Mutating a minibinder against a bacterial HD domain-containing protein

Target, an HD domain-containing protein from bacteria: MKEHINQFIAEVTKAARNPRFKHHSWYVDYHLKIVEKIAISLCRKYPAANRSVVLLLVWLHDYGKMVDYEHQHEATITFGREKLAKIGFKPAMIDQALEYVKIIDNHGRGDLAQAPIEVKIVSSADGAAHLIGPFYAVYWYENPQKSICEIMAGNRKKADMEWKEKIVLPEVKKEFKKRYEFILEQNGYGRIISFKN

Starting design, an 80-residue minibinder: GLTPEEKAERTMEAVEAGDLERAARLLADAVQQRDLKAFLLIESGLDERIGEGDEDANLVAILALRRLGRIQEERKRRAA

This is the structural model for those sequences.
């Protein structure tokens, strides 16, 4: 199990660093590894959680982005299944992981509050990881043709959705509340305090 | 020119010195120069301080975005 997970992490890392993936320069180091760190920390608080399942979900849930960005959810199911099988994961484990990814992908449209603890951990860690590092700032960099107002509005909408719908564990909301407020302030066009220097 | 690492060093030195407008200029410059590596290094340095609740680091991010917005508005006026 641990050897198979390490092999999958290496495969996802290779795919995510391939120049065909639009975020290849930053996604592993400035998002996925941060999701992992938060998720593993949460496993200490929830001993009923299967740590191997949590770790697998962290690296599986975005896999479709690296394979077929435009159809990423379907690609995660189809190509994730194929990759996990090729590595040697047992069919029951593959079925469970993919079912959990479907719940994660349906956040505001599914009952995340009633989901397995592993799903709650990964969904909360993914939402919180967006509040760390350059995630929202890099959208400025990647979209120089878009108006600053449009980017700010889009970032606020995404941050609000992730805060309200993906971060379901109370201790994660408490820990990340100040970062969430900073992100909203940074993207609050017309709300920024003027500095007269 | 400066390497991405040198751009990040100068920016974080400006933050440490309290020269927040200069730090914001250097961050905005990295974006305008399309220097992704400098941008990521600067954002990482700011984020470390933001995680500790540093309002000055957050302010640098705000000032940089305002600067980029003003530049974009100036381009619109000249093109009209």
């Amino acid at each position: 199990m641990k050897e198979h997970i390490n092999q999958f992490i290496a495969e996802v890392t290779k795919a995510a660093r391939n120049p065909r993936f639009k975020h290849h320069s930053w996604y592993v180091d400035y998002h996925l590894k941060i999701v992992e760190k938060i998720a593993i920390s949460l496993c200490r608080k929830y001993p009923a959680a299967n740590r191997s399942v949590v770790l697998l979900l962290v690296w599986l849930h975005d896999y479709g982005k690296m394979v077929d960005y435009e159809h990423q959810h379907e690609a995660t199911i189809t190509f994730g299944r194929e990759k996990l099988a090729k590595i040697g994961f047992k069919p029951a484990m593959i079925d469970q992981a993919l079912e959990y990814v479907k719940i994660i992908d349906n956040h505001g449209r599914g009952d995340l509050a009633q989901a397995p603890i592993e799903v709650k951990i990964v969904s909360s860690a993914d939402g919180a990881a967006h509040l760390i590092g350059p995630f929202y700032a890099v959208y400025w960099y990647e979209n120089p043709q878009k108006s600053i107002c449009e980017i700010m509005a889009g970032n606020r909408k995404k941050a609000d959705m992730e805060w309200k719908e993906k971060i379901v564990l109370p201790e994660v909301k408490k820990e990340f509340k100040k970062r969430y407020e900073f992100i909203l302030e940074q993207n609050g066009y017309g709300r920024i305090i003027s500095f007269k220097n | 020119g400066l390497t991405p690492e040198e751009k990040a060093e100068r920016t974080m030195e400006a933050v440490e010195a309290g020269d927040l407008e200069r730090a914001a200029r250097l961050l905005a410059d990295a974006v305008q120069q399309r220097d992704l590596k400098a941008f990521l290094l600067i954002e990482s340095g700011l984020d470390e301080r933001i995680g500790e609740g540093d309002e000055d680091a957050n302010l640098v991010a705000i000032l940089a975005l305002r600067r980029l917005g003003r530049i974009q508005e100036e381009r619109k006026r000249r093109a009209a």

All structures and binding outcomes described here came from computation, and none was measured in an experiment.

The first candidate, L40F, was predicted to be strongly deleterious. In the starting design, L40 on the binder's third helix lay against the target's W26, Y30 and P134. Phenylalanine kept those partners and reached V138 as well. Farther along the helix, the binder's I50 picked up the target's R179, while its D47 stopped packing against the target's G133. A rigid ring may have been too bulky for a site that leucine already filled, nudging the helix out of place. The starting design was retained.

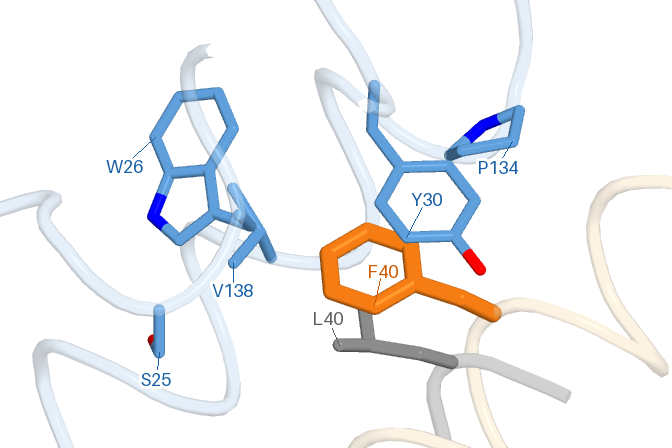
L40F with the target's S25, W26, Y30, P134 and V138, showing the old side chain in gray, the new one in orange and target residues in blue. Only one of the repeated predictions is pictured each time, with dashes for its possible hydrogen bonds; the discussion ignores those that don't recur across predictions.

E55L, on the binder's fourth helix, was also predicted to be strongly deleterious. The glutamate had only grazed the target's K178, whereas leucine settled against the target's F182. Elsewhere, the binder's L40 lost contact with the target's W26. Leucine on an aromatic ring is usually a reasonable pairing, but it may not have made up for removing a negative charge near a lysine, or for the looser fit of the third helix. The mutation was dropped.

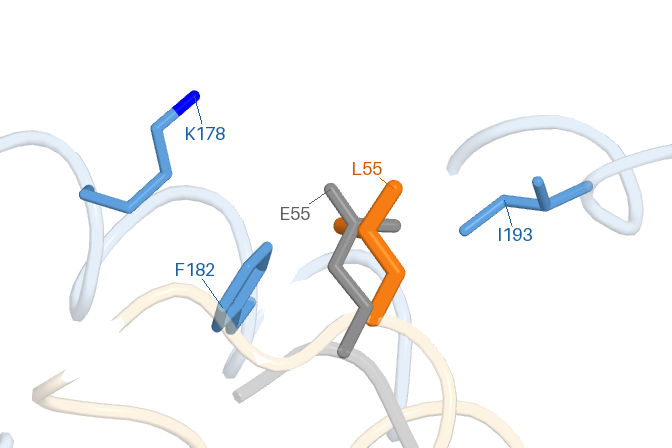
E55L with the target's K178, F182 and I193.

The next candidate carried S44T, and it was predicted to be beneficial. Serine at this third-helix position barely reached the target's Y30, and the same was true of threonine, so the contacts did not explain the gain. Threonine keeps the hydroxyl and adds a methyl group, which might have subtly improved the local fit. This candidate became the best design so far, and later mutations were made on top of S44T.

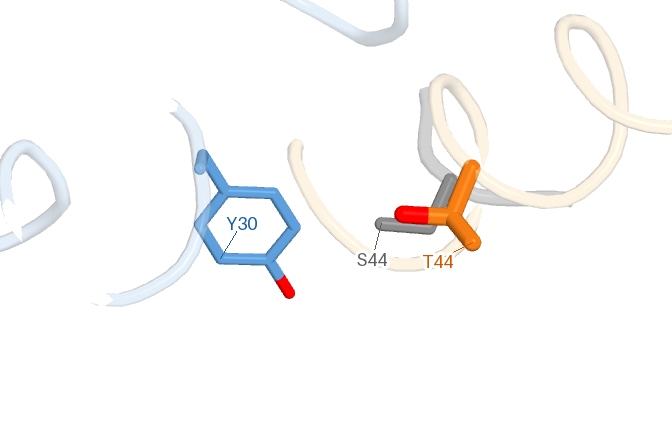
S44T with the target's Y30.

For E43M, the predicted effect was neutral. In the best design so far, E43 on the third helix rested on the target's P134. Methionine did so too and extended to A137. The binder's L65 gained contact with the target's M152, while its R34 lost contact with the target's P144. Glutamate and methionine both have long, flexible side chains, so the tie suggested that reach toward this nonpolar patch mattered more than charge. E43 stayed.

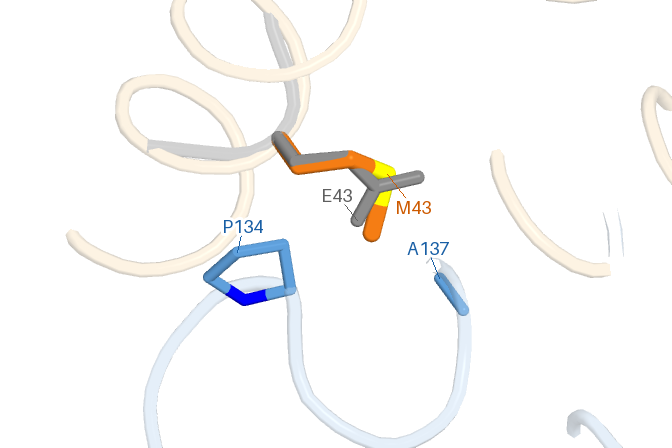
E43M with the target's P134 and A137.

E43D, at the same position, was predicted to be strongly deleterious. Aspartate still touched the target's P134, but the binder's V31 and F39 both lost their packing against the target's Y141. Aspartate has the charge of glutamate with one methylene fewer, which brings the carboxylate closer to the backbone and makes it a poorer helix former. Together with the methionine result, this pointed to a need for a long, helix-friendly side chain, and the mutation was discarded.

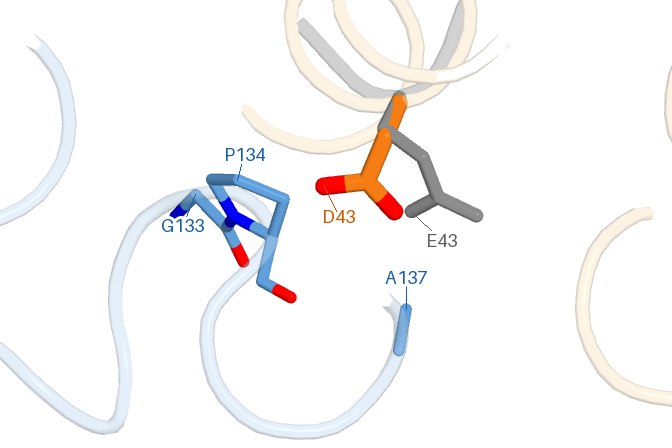
E43D with the target's G133, P134 and A137.

The candidate with N58M was predicted to be strongly deleterious. N58, on the binder's fourth helix, lay against the target's F182 and formed hydrogen bonds to its E185 and Q186. Methionine preserved the F182 contact but could not supply those bonds, and the binder shifted on the target. Its L59 came to touch the target's F195, while its R34, L40 and A61 parted from the target's P144, W26 and Q186, respectively. Such widespread changes suggested that the asparagine helped position the whole binder, and it was kept.

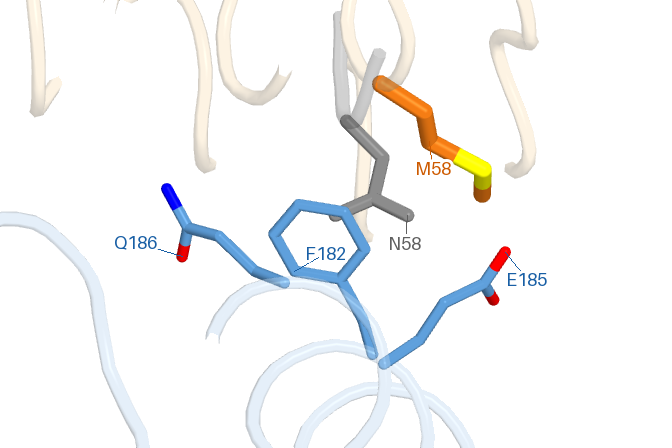
N58M with the target's F182, E185 and Q186.

N58Q was likewise predicted to be strongly deleterious. Glutamine offers the same amide as asparagine, one methylene farther out, yet this candidate could not be placed on the target with confidence, so its contacts could not be read. One possible explanation was that the bonds to the target's E185 and Q186 required the amide at just the distance that asparagine provided. The best design so far was unchanged.

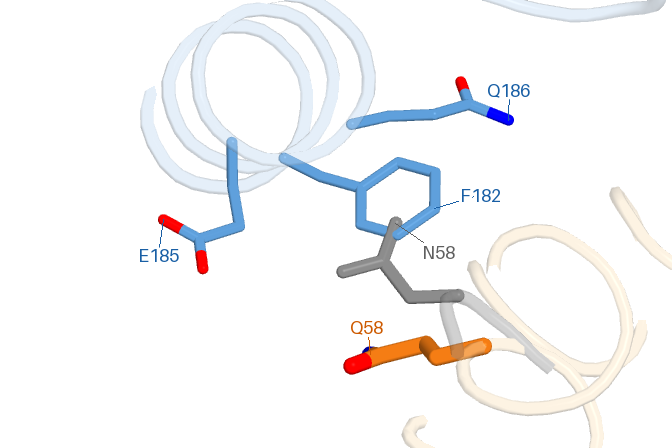
N58Q with the target's F182, E185 and Q186.

With N58H, the prediction was again strongly deleterious. Histidine retained the packing on the target's F182 and the hydrogen bond to E185, but not the bond to Q186. Nearby, the binder's A61 lost the target's Q186, and its I62 lost both E185 and Q186. The ring could imitate part of the asparagine's chemistry, but its extra bulk seemed to hold this stretch of helix away from the target. Histidine was not adopted.

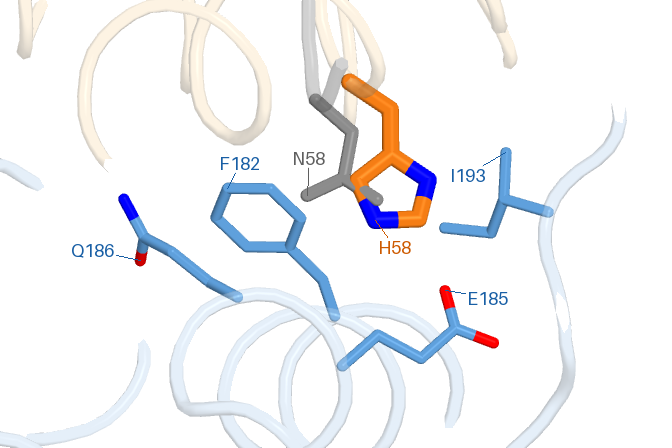
N58H with the target's F182, E185, Q186 and I193.

Q72T, toward the far end of the fourth helix, was predicted to be deleterious. The glutamine had hydrogen-bonded to the backbone of the target's K146 and I148 and lain against S147. Threonine instead bonded to the backbone of the target's P144 and touched Q145, while the binder's R34 lost its contact with P144. A glutamine amide can donate and accept hydrogen bonds at the end of a long arm, which suits an exposed stretch of backbone. The short threonine apparently found a poorer substitute on the same loop, and Q72 remained.

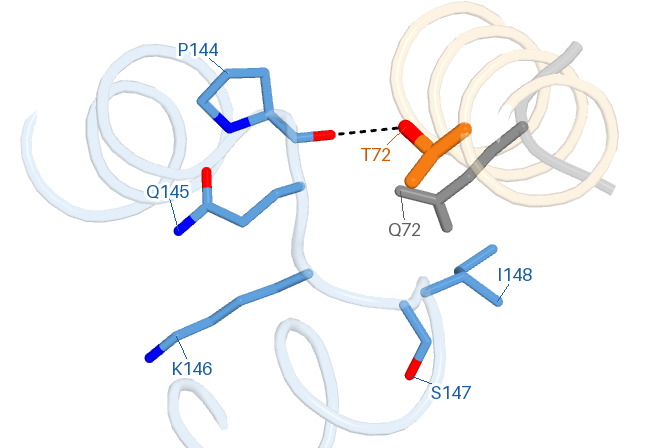
Q72T with the target's P144, Q145, K146, S147 and I148.

L40F was then tried in the design carrying S44T, where it was predicted to be strongly deleterious. As before, the ring added the target's V138 to the leucine's partners, W26, Y30 and P134. The binder's L65 gained the target's Q186, but its V31 came away from the target's Y141, and its R34 lost both a backbone hydrogen bond to Y141 and its packing on P144. In both backgrounds, then, a new local contact came with losses elsewhere, consistent with a side chain too large for the site. Leucine was kept.

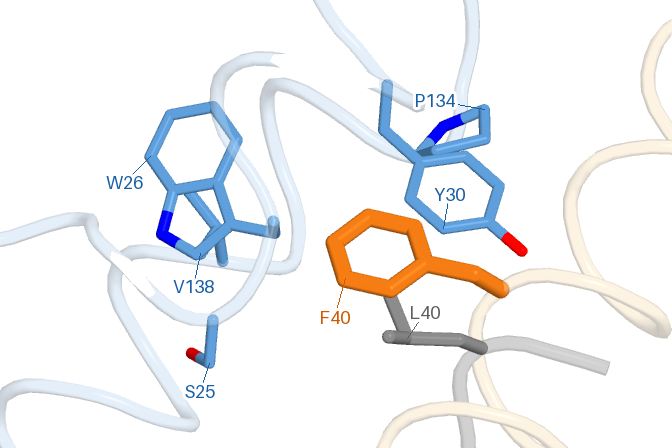
L40F in the S44T background, with the target's S25, W26, Y30, P134 and V138.

The mutation I62Q was predicted to be strongly deleterious too. Isoleucine, one helical turn beyond the binder's N58, had packed against the target's E185 and Q186, and glutamine held on to E185 alone. The binder's L65 took up contact with Q186, but its V31 lost the target's Y141, its R34 lost P144, and its L36 lost a backbone hydrogen bond to Y141. Although E185 and Q186 have polar tips, their carbon stems may have been better served by a branched hydrophobic neighbor than by a flexible amide. The candidate was set aside.

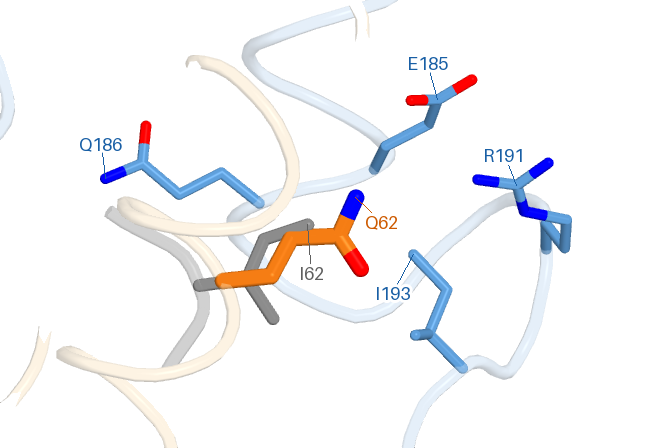
I62Q with the target's E185, Q186, R191 and I193.

A30V, on the binder's second helix, was predicted to be strongly deleterious. Neither alanine nor valine made lasting contact with the target, and the only change at the interface was a new contact between the binder's L65 and the target's M152, which did not account for the result. Valine is bulkier than alanine and less suited to helices, so it may have disturbed the binder's own fold beside V31. The alanine stayed in place.

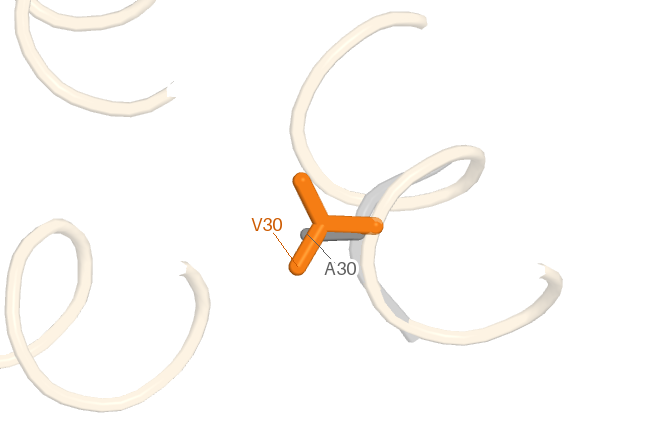
A30V, with no target residue near enough to be drawn.

The candidate bearing R34N was predicted to be deleterious. R34, in the loop between the binder's second and third helices, had hydrogen-bonded to the target's Y141 through its own backbone, bonded to that tyrosine's backbone as well, and packed against Y141 and P144. Asparagine retained only the bond made by the binder's backbone. It was probably too short to lie along the tyrosine and proline as arginine had, and it was not carried forward.

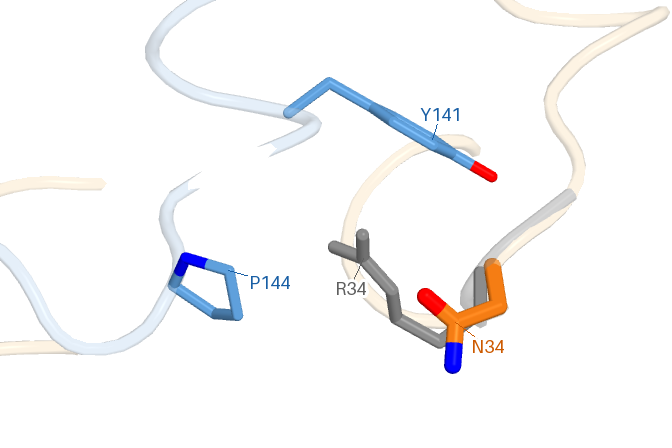
R34N with the target's Y141 and P144.

For N58A, the predicted outcome was strongly deleterious. Alanine removed the amide that had bonded to the target's E185 and Q186, and no reliable bound arrangement emerged. Since a smaller residue fared poorly just as the larger methionine, glutamine and histidine had, crowding alone could not explain this position. The results instead suggested a need for both the size and the hydrogen-bonding geometry of asparagine, which was retained.

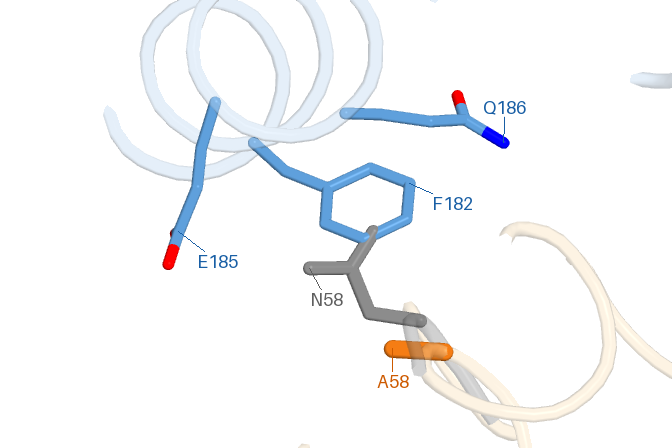
N58A with the target's F182, E185 and Q186.

A61L, on the fourth helix, was predicted to be beneficial. Alanine had touched only the target's Q186, while leucine kept that contact and reached the target's W140. The binder's E43 also gained contact with the target's G133. Leucine is comfortable in helices, and here it probably filled spare room beside the tryptophan's broad ring without displacing its neighbors. This candidate became the best design so far.

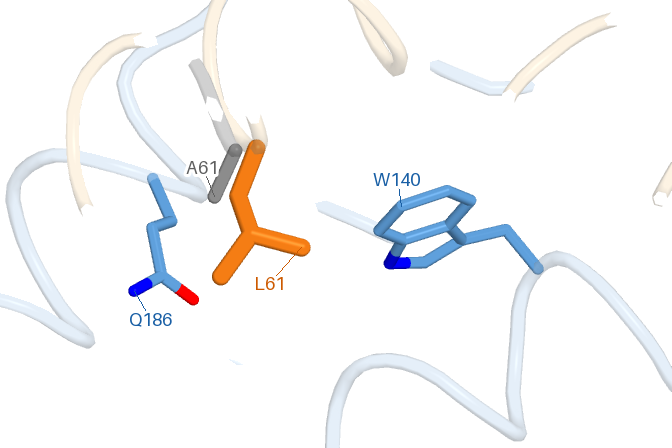
A61L with the target's W140 and Q186.

The best design overall combined S44T and A61L, and it was predicted to be a large improvement on the start, with a confidently modelled interface.

Final design: GLTPEEKAERTMEAVEAGDLERAARLLADAVQQRDLKAFLLIETGLDERIGEGDEDANLVLILALRRLGRIQEERKRRAA

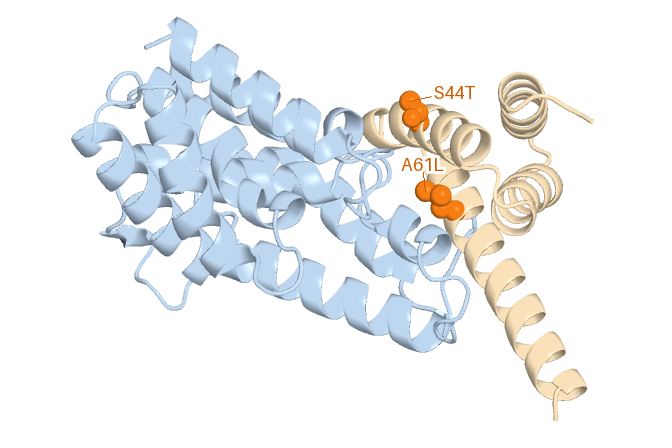
The whole final complex, with the target in pale blue, the binder in pale orange and the side chains that differ from the start as orange spheres.

Against this target, the predictions favored a binder that held Y141 with V31, L36, F39 and a long arginine at position 34. On the binder's third helix, they favored leucine at 40 against the target's W26, Y30 and P134, a long glutamate or methionine at 43, and threonine over serine at 44. The binder's D47 bonded to the target's G133 backbone and formed a salt bridge with R179, and its I50 lay on F182, though neither was varied.

On the binder's fourth helix, the predictions favored glutamate over leucine at 55, asparagine at 58 for hydrogen bonds to the target's E185 and Q186, isoleucine at 62 against those same residues, and glutamine at 72 to reach the backbone of K146 and I148. Leucine at 61 joined the binder's L65 and L68 in covering the target's W140. The changes to avoid were phenylalanine at 40, valine at 30, glutamine at 62, shorter side chains at 34, 43 and 72, and every replacement tried at 58. Added hydrophobic bulk was favored where there appeared to be room for it, and disfavored where it came at the cost of existing contacts.